User: The target is a bacterial antibiotic biosynthesis monooxygenase.

Target sequence: MYAVTVTFQIHAEHLDAFLPLMHENAQTSLRDERGCHRFDVCTDPDQPGTVFLYELYDDRAAFDAHLASAHFKRFDAAVSDMIAAKHIATFAEVAS

Starting nanobody, numbered sequentially along the chain: QVQLQESGGGLVQPGSSLRLSCAASGFAFNVYAMHWVRQAPGKGPEWVSSISDDGGKINYATSVKGRFSISRDNPSKTLYLQMNSLRPEDSAVYYCAADSYWGDSRDVDYYLYRGQGTQVTVSS

This is the structural model for those sequences.
């Protein structure tokens, strides 16, 4: 398994528009990508504007296929101006 | 193994041109946004330019706009920076970097992959 974590800081005026788009991207990834096994979207009311993703893929190639997908490219284009900051990390080994 | 390898740096006089290259391997280059970042001695890293995965969106730092040109060739997995009208303040180590999302990616601390850099020195 190949893990990807993302922490977003979303501009306050965009959060209500961002979350439905992110949920749709997550659901479409799980439904349509054979190599996507998990896509959690995490929020905390005590940290408004912070959105954390935990994603699991077969391998790096499966993650690269996610990035190449039409649903991801539509999502990315729709949200690019809403993001104040992001941090991404990848993990080649996952124990479960 | 992901690799980003910069080349084309050197010692040049003010007003000269240089073309930097960044050769990528170990990932699907054509789905990543790419960036040039520079770091002068004793200074923090400074964002220079970004290009989207398909080349459709390009941004430059104000200090280099009109003098530098970013491009990419996805078949050869290569990123370029054409630097014209070089000034002494352009002297730095130049790094290429990859990011999996297009956004305002001027935060140089959060790129997914970064190369080792190539030295550019502009002095008389």
């Amino acid at each position: 398994m190949y893990a990807v974590t993302v922490t977003f800081q979303i501009h306050a005026e965009h959060l209500d528009a961002f979350l439905p788009l992110m949920h749709e991207n997550a659901q479409t990834s799980l439904r349509d990508e054979r190599g996507c096994h998990r896509f959690d979207v995490c929020t905390d009311p005590d940290q408004p504007g912070t959105v954390f993703l935990y994603e699991l893929y077969d391998d790096r190639a499966a993650f690269d296929a996610h990035l190449a997908s039409a649903h991801f490219k539509r999502f990315d284009a729709a949200v690019s101006d809403m993001i104040a900051a992001k941090h991404i990390a990848t993990f080649a080994e996952v124990a479960s | 193994q992901v690799q980003l390898q910069e080349s084309g740096g050197g010692l040049v006089q003010p007003g000269s041109s240089l073309r930097l290259s960044c050769a990528a391997s170990g990932f699907a280059f054509n789905v990543y946004a790419m960036h040039w970042v520079r770091q002068a001695p004793g200074k923090g890293p400074e964002w220079v330019s970004s290009i989207s995965d398909d080349g459709g969106k390009i941004n430059y730092a104000t200090s280099v706009k009109g003098r530098f040109s970013i491009s990419r060739d996805n078949p050869s997995k290569t990123l370029y920076l054409q630097m014209n009208s070089l000034r002494p303040e352009d002297s730095a180590v130049y790094y290429c970097a990859a990011d999996s999302y297009w956004g305002d990616s001027r935060d140089v601390d959060y790129y997914l992959y970064r190369g080792q850099g190539t030295q550019v020195t502009v002095s008389s």

Model: All structures and binding effects discussed here are predicted by computer, not measured.

User: The first round is Y110N, in the binder's CDR3, where Tyr110 rests against target Lys86 and His87. Is complex formation favoured or disfavoured by this swap?

Model: It is predicted to be strongly favoured. Asn110 stays against target His87 and forms hydrogen bonds with it and with the Lys86 backbone, while binder Tyr101 gains contact with target Phe8. A short amide probably suits the polar groups of this strand better than a bulky ring. Y110N is kept, and this variant becomes the baseline for the next swap.

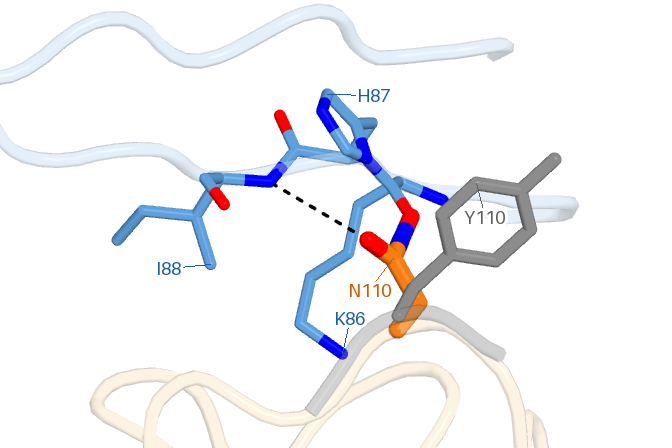
Y110N beside target Lys86, His87 and Ile88, with the old side chain gray, the new one orange and target residues blue. Only one of the repeated predictions is pictured each time, with dashes for its possible hydrogen bonds; the discussion ignores those that don't recur across predictions.

User: In CDR1, binder Phe27 only grazes target Arg60 and Asp64. Will F27L let the binder engage the target more strongly?

Model: No, less strongly in the model, so Phe27 stays. Leu27 brushes only target Asp64, although binder Tyr101 picks up target Phe75 and Ile88. With so little direct contact at stake, the ring may matter for supporting the shape of CDR1, which the smaller leucine would do less well.

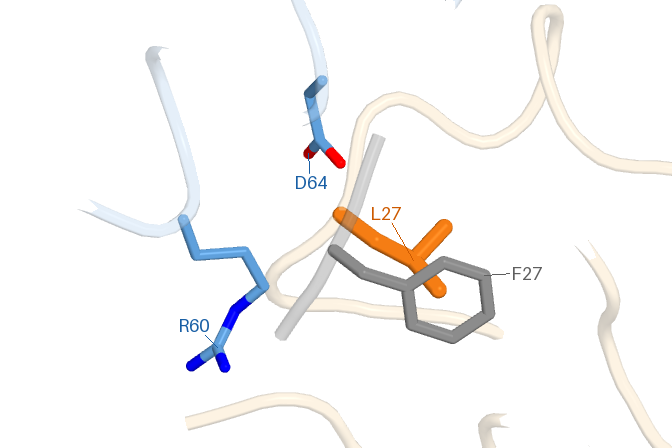
F27L beside target Arg60 and Asp64.

User: Binder Tyr101, in CDR3, lies against target Phe8, Phe72 and Lys86. Would the Y101G variant be preferred over the baseline?

Model: No, the baseline is predicted to bind better. Gly101 makes only glancing contact with target Phe72 and Asp76. Removing the ring probably leaves an aromatic patch on the target uncovered, and glycine may also loosen the loop.

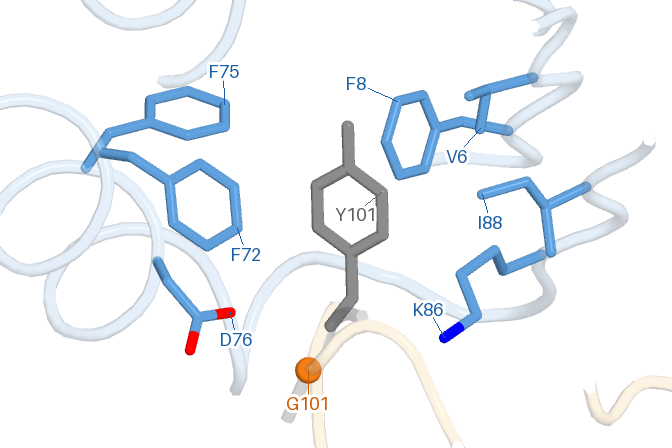
Y101G among target residues including Val6, Phe8, Phe72, Asp76 and Lys86.

User: F27Q puts an amide in place of binder Phe27, which skims target Arg60 and Asp64. Does it hurt binding?

Model: Yes, predicted binding suffers badly. The variant has no reliable placement on the target, so its contacts cannot be described. A polar side chain may be a poor substitute for a hydrophobic one that supports CDR1.

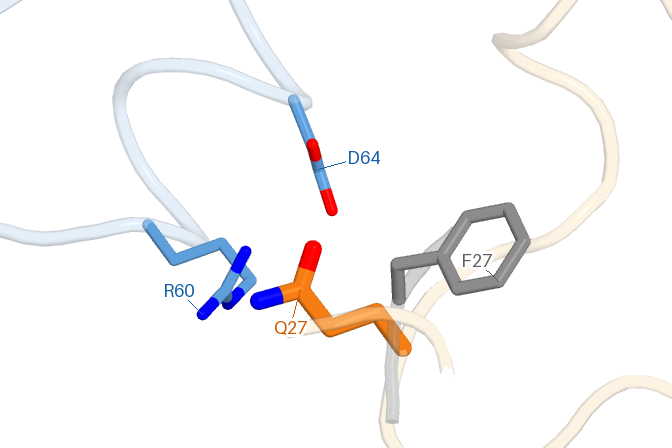
F27Q laid onto the baseline's pose, near target Arg60 and Asp64.

User: Consider V31Y in CDR1. Binder Val31 sits against target Leu67 and Ala68, and its backbone hydrogen-bonds to target Lys73. Does the swap raise, lower or preserve binding?

Model: It lowers predicted binding sharply, and the model settles on no trustworthy arrangement of the complex. Valine is compact and lies close to a target helix, so there may be no room for a tyrosine ring.

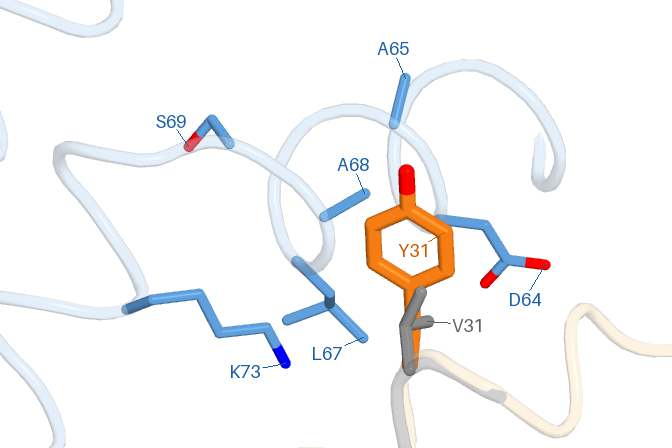
V31Y laid onto the baseline's pose, with target residues including Leu67, Ala68 and Lys73.

User: In CDR2, binder Asp53 forms a salt bridge with target Lys73. Does D53A favour or disfavour complex formation?

Model: The prediction is that it disfavours it. Ala53 has no lasting contact with the target. Binder Ser100 gains contact with target Phe63, and binder Tyr101 with target Ile88, but these apparently do not make up for the lost charge pair.

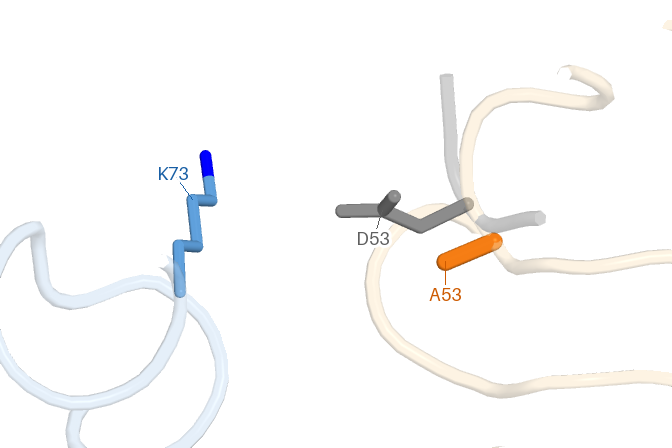
D53A beside target Lys73.

User: D53Q replaces that same partner of target Lys73 with a neutral amide. Will the binder engage more strongly?

Model: No, it is expected to engage far less strongly, and its position on the target is uncertain. Like alanine, glutamine lacks the negative charge that probably matters here. Without dependable contacts, it is unclear why this loss is larger.

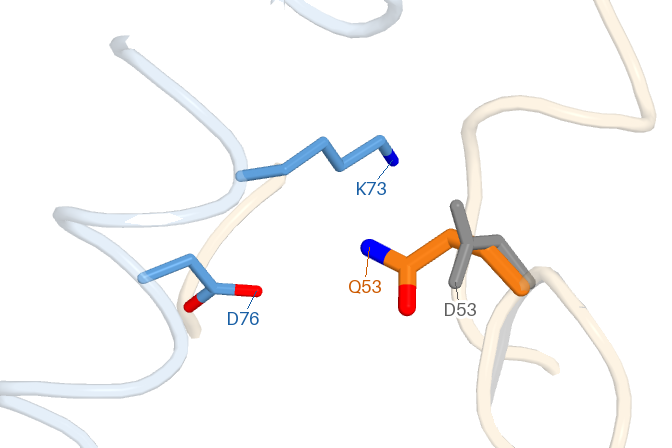
D53Q laid onto the baseline's pose, near target Lys73 and Asp76.

User: V31N changes the binder valine that nestles against target Leu67 and Ala68. Would this variant be preferred over the baseline?

Model: No, the baseline has much better computed binding, and no convincing bound structure emerges for the variant. Asparagine is near valine in size but polar. Taken with the tyrosine result, this suggests that the site needs a side chain both small and hydrophobic.

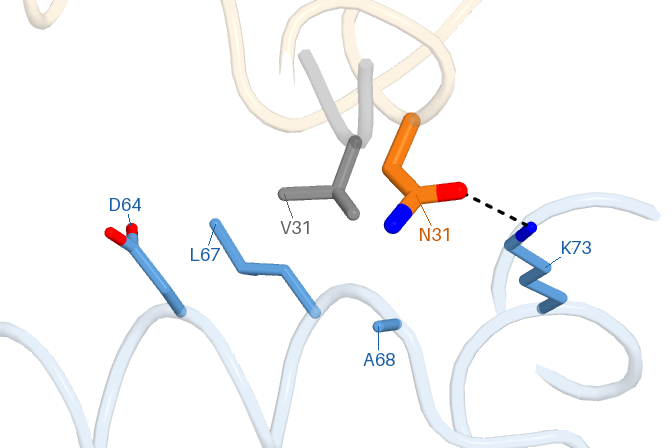
V31N with target Asp64, Leu67, Ala68 and Lys73.

User: Binder Asp104, in CDR3, hydrogen-bonds to target Lys86 through its backbone, and its side chain bonds to that lysine's backbone. Does D104G hurt binding?

Model: No, it is predicted to help. Gly104 keeps the backbone bond, though the side-chain bond is gone. Binder Tyr101 now meets target Phe75, and binder Asn110 settles against target Lys86. Glycine's flexibility may let the loop seat itself better, outweighing the lost bond. D104G joins Y110N in the baseline.

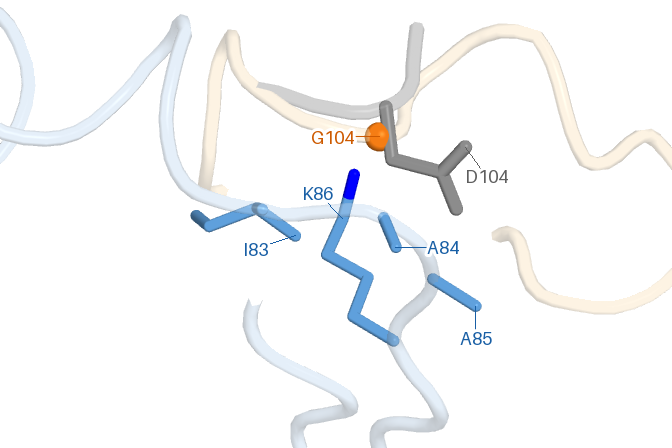
D104G alongside target Ile83, Ala84, Ala85 and Lys86.

User: Consider L112Q, at a CDR3 leucine that leans on target Ile88. Does it raise, lower or preserve binding?

Model: It roughly preserves modelled binding. Gln112 lies against target Ile88 and Thr90. Target Lys86 gains a backbone hydrogen bond from binder Tyr101, but loses the one from binder Gly104 and its packing with binder Asn110. These shifts may cancel, with glutamine's methylene groups standing in for leucine. The baseline keeps Leu112.

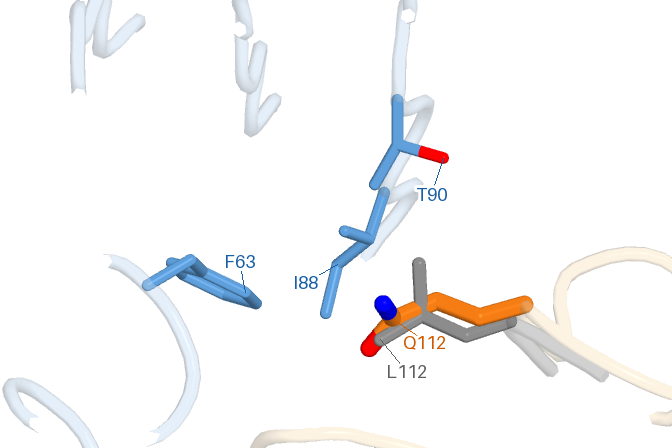
L112Q with target Phe63, Ile88 and Thr90.

User: Binder Asp99, in CDR3, makes a salt bridge with target Lys86. Is complex formation favoured or disfavoured by D99S?

Model: Heavily disfavoured, according to the prediction. Ser99 holds no consistent target contact. Binder Tyr101 also loses touch with target Val6, and binder Gly104 loses its backbone bond to target Lys86. The salt bridge probably helps position the surrounding loop, which a short, neutral serine cannot do.

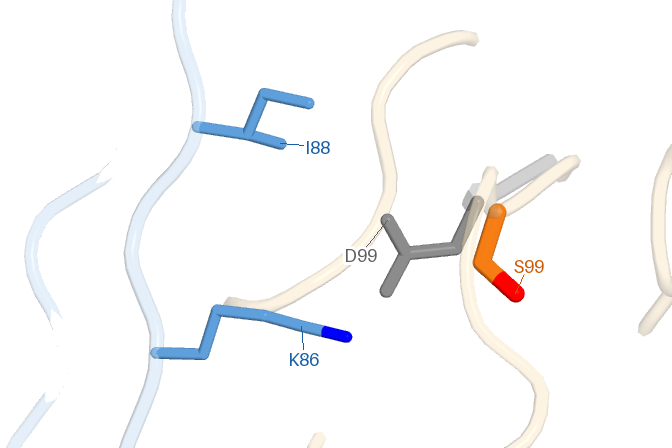
D99S near target Lys86 and Ile88.

User: In the same loop, the backbone of binder Gly103 hydrogen-bonds to target Lys86. Will G103S make the binder engage more strongly?

Model: No, computed binding is weaker. Ser103 keeps that bond, adds hydrogen bonds to target Asp76 and the Ser80 backbone, and rests against Ser80. Meanwhile, binder Tyr101 trades target Val6 for Asp76, and binder Asn110 loses its hydrogen bond to target His87. The added polar contacts may come at the price of pulling the loop from a better position.

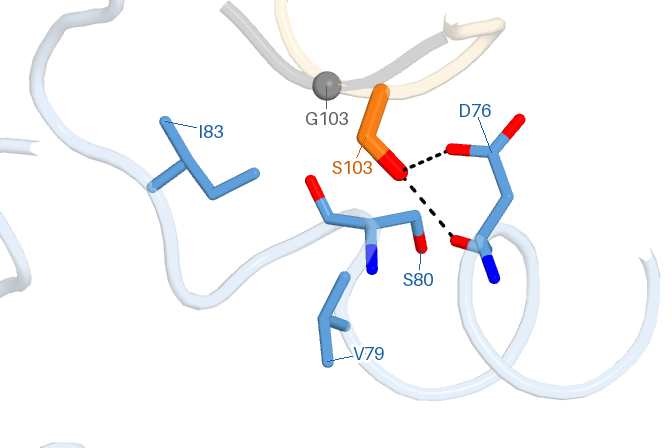
G103S among target Asp76, Val79, Ser80 and Ile83.

User: F27E puts a negative charge where binder Phe27 lightly touches target Arg60 and Asp64. Would it be preferred over the baseline?

Model: No, the baseline is expected to bind far better. Glu27 still grazes both residues, but nearby contacts disappear: binder Val2 against target Arg60, binder Tyr32 against target Asp64, and the backbone bond from binder Ala28 to that aspartate. This fits the idea that Phe27 holds its neighbours in place, with leucine a partial substitute and polar residues much poorer ones.

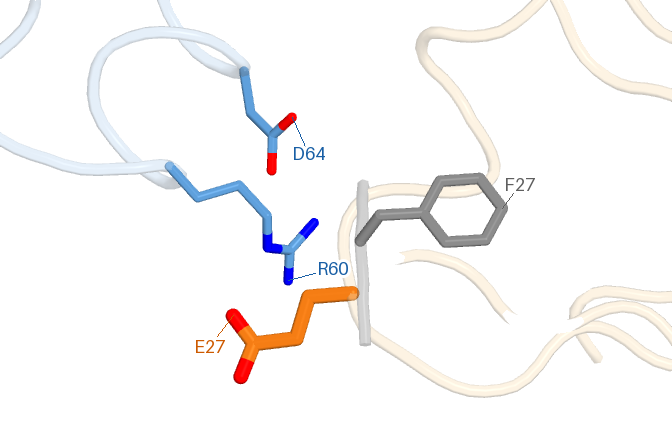
F27E beside target Arg60 and Asp64.

User: At the end of CDR3, binder Tyr113 hydrogen-bonds to target Arg60. Does Y113P hurt binding?

Model: Yes, severely, in the prediction. Pro113 makes no stable target contact. Binder Tyr101 gains a backbone bond to target Lys86 but leaves target Phe75, while that lysine loses its bond from binder Gly104 and its packing with binder Asn110. Besides removing tyrosine's hydrogen bond, proline probably distorts the base of the loop.

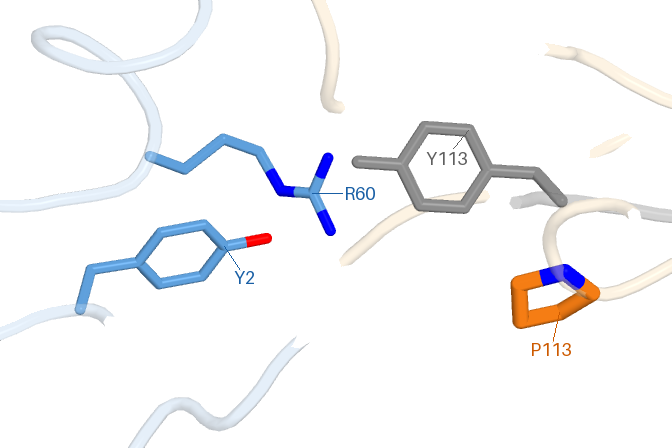
Y113P with target Tyr2 and Arg60.

User: Consider S100P, at a CDR3 serine that contacts target Leu67. Does it raise, lower or preserve binding?

Model: It raises predicted binding. Pro100 fits against target Phe63, Leu67 and Ile88, and binder Leu112 gains contact with target Thr90. The nonpolar ring likely suits this hydrophobic patch between helix and strand better than a hydroxyl does, and it may steady the loop. S100P is carried into the baseline.

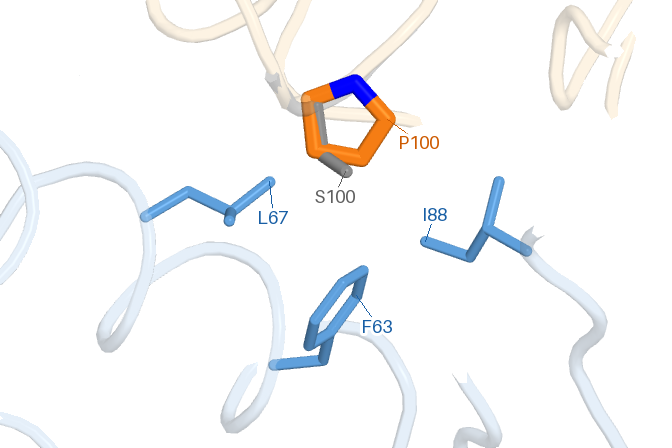
S100P among target Phe63, Leu67 and Ile88.

User: Binder Asp107, in CDR3, has only faint contact with target Ala85 and Lys86. Is complex formation favoured or disfavoured by D107M?

Model: Neither; it is essentially unaffected in the model. Met107 does rest on target Ala85, but this contact probably lies too near the edge of the interface to add much. Asp107 stays.

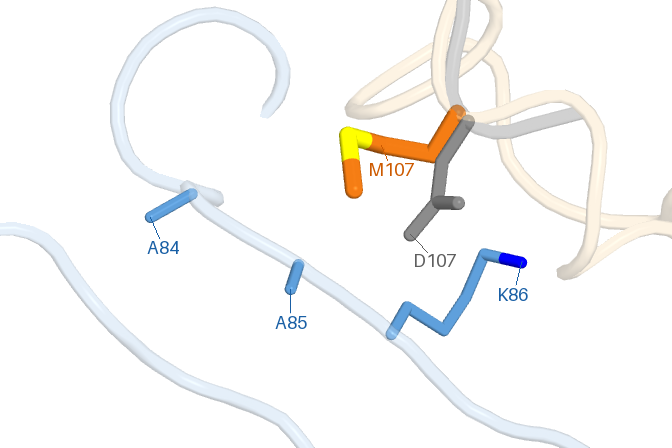
D107M near target Ala84, Ala85 and Lys86.

User: Which design ranks best overall?

Model: The one combining Y110N, D104G and S100P. It is predicted to bind far better than the starting nanobody, and its interface is modelled with confidence.

Its sequence is: QVQLQESGGGLVQPGSSLRLSCAASGFAFNVYAMHWVRQAPGKGPEWVSSISDDGGKINYATSVKGRFSISRDNPSKTLYLQMNSLRPEDSAVYYCAADPYWGGSRDVDNYLYRGQGTQVTVSS

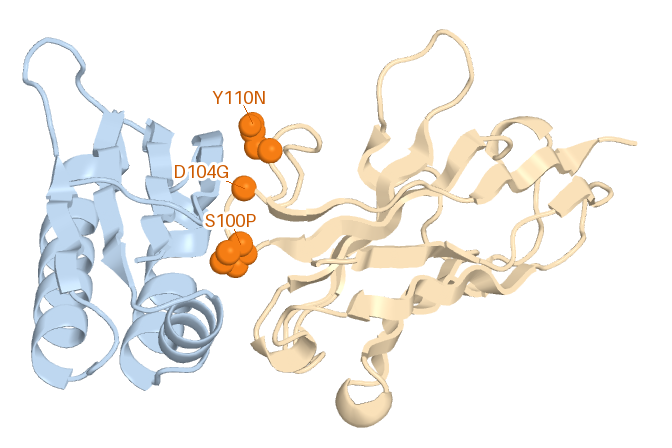
The whole final complex, with the target pale blue, the binder pale orange and the side chains that differ from the start as orange spheres.

User: What does this target want from a binder?

Model: The predictions favour a hydrophobic centre flanked by charge pairs and hydrogen bonds. At the centre, binder Pro100 supplies a compact nonpolar ring for target Phe63, Leu67 and Ile88, and binder Tyr101 an aromatic one for target Val6, Phe8 and Phe72. Binder Asp53 and Asp99 supply negative charges for target Lys73 and Lys86, respectively.

Along the target strand holding Lys86 and His87, a short amide is preferred to tyrosine at binder position 110, while position 112 accepts leucine or glutamine. Nearby in CDR3, glycine is favoured at 103 and 104.

Facing the target's helices, the predictions favour a small hydrophobic residue at binder position 31, phenylalanine at 27, and tyrosine at 113 to bond with target Arg60. Binder Ala28 and Tyr32 also bond to target Asp64, and the backbone of binder Trp102 to target Asp76, though no round tests those positions.

The predictions argue against neutralising either salt bridge, removing the rings at binder positions 27 and 101, adding bulk or polarity at 31, and placing proline at 113. Nor do they reward extra contacts automatically: serine at 103 adds hydrogen bonds yet weakens predicted binding, so each swap should be judged by how the whole loop fits.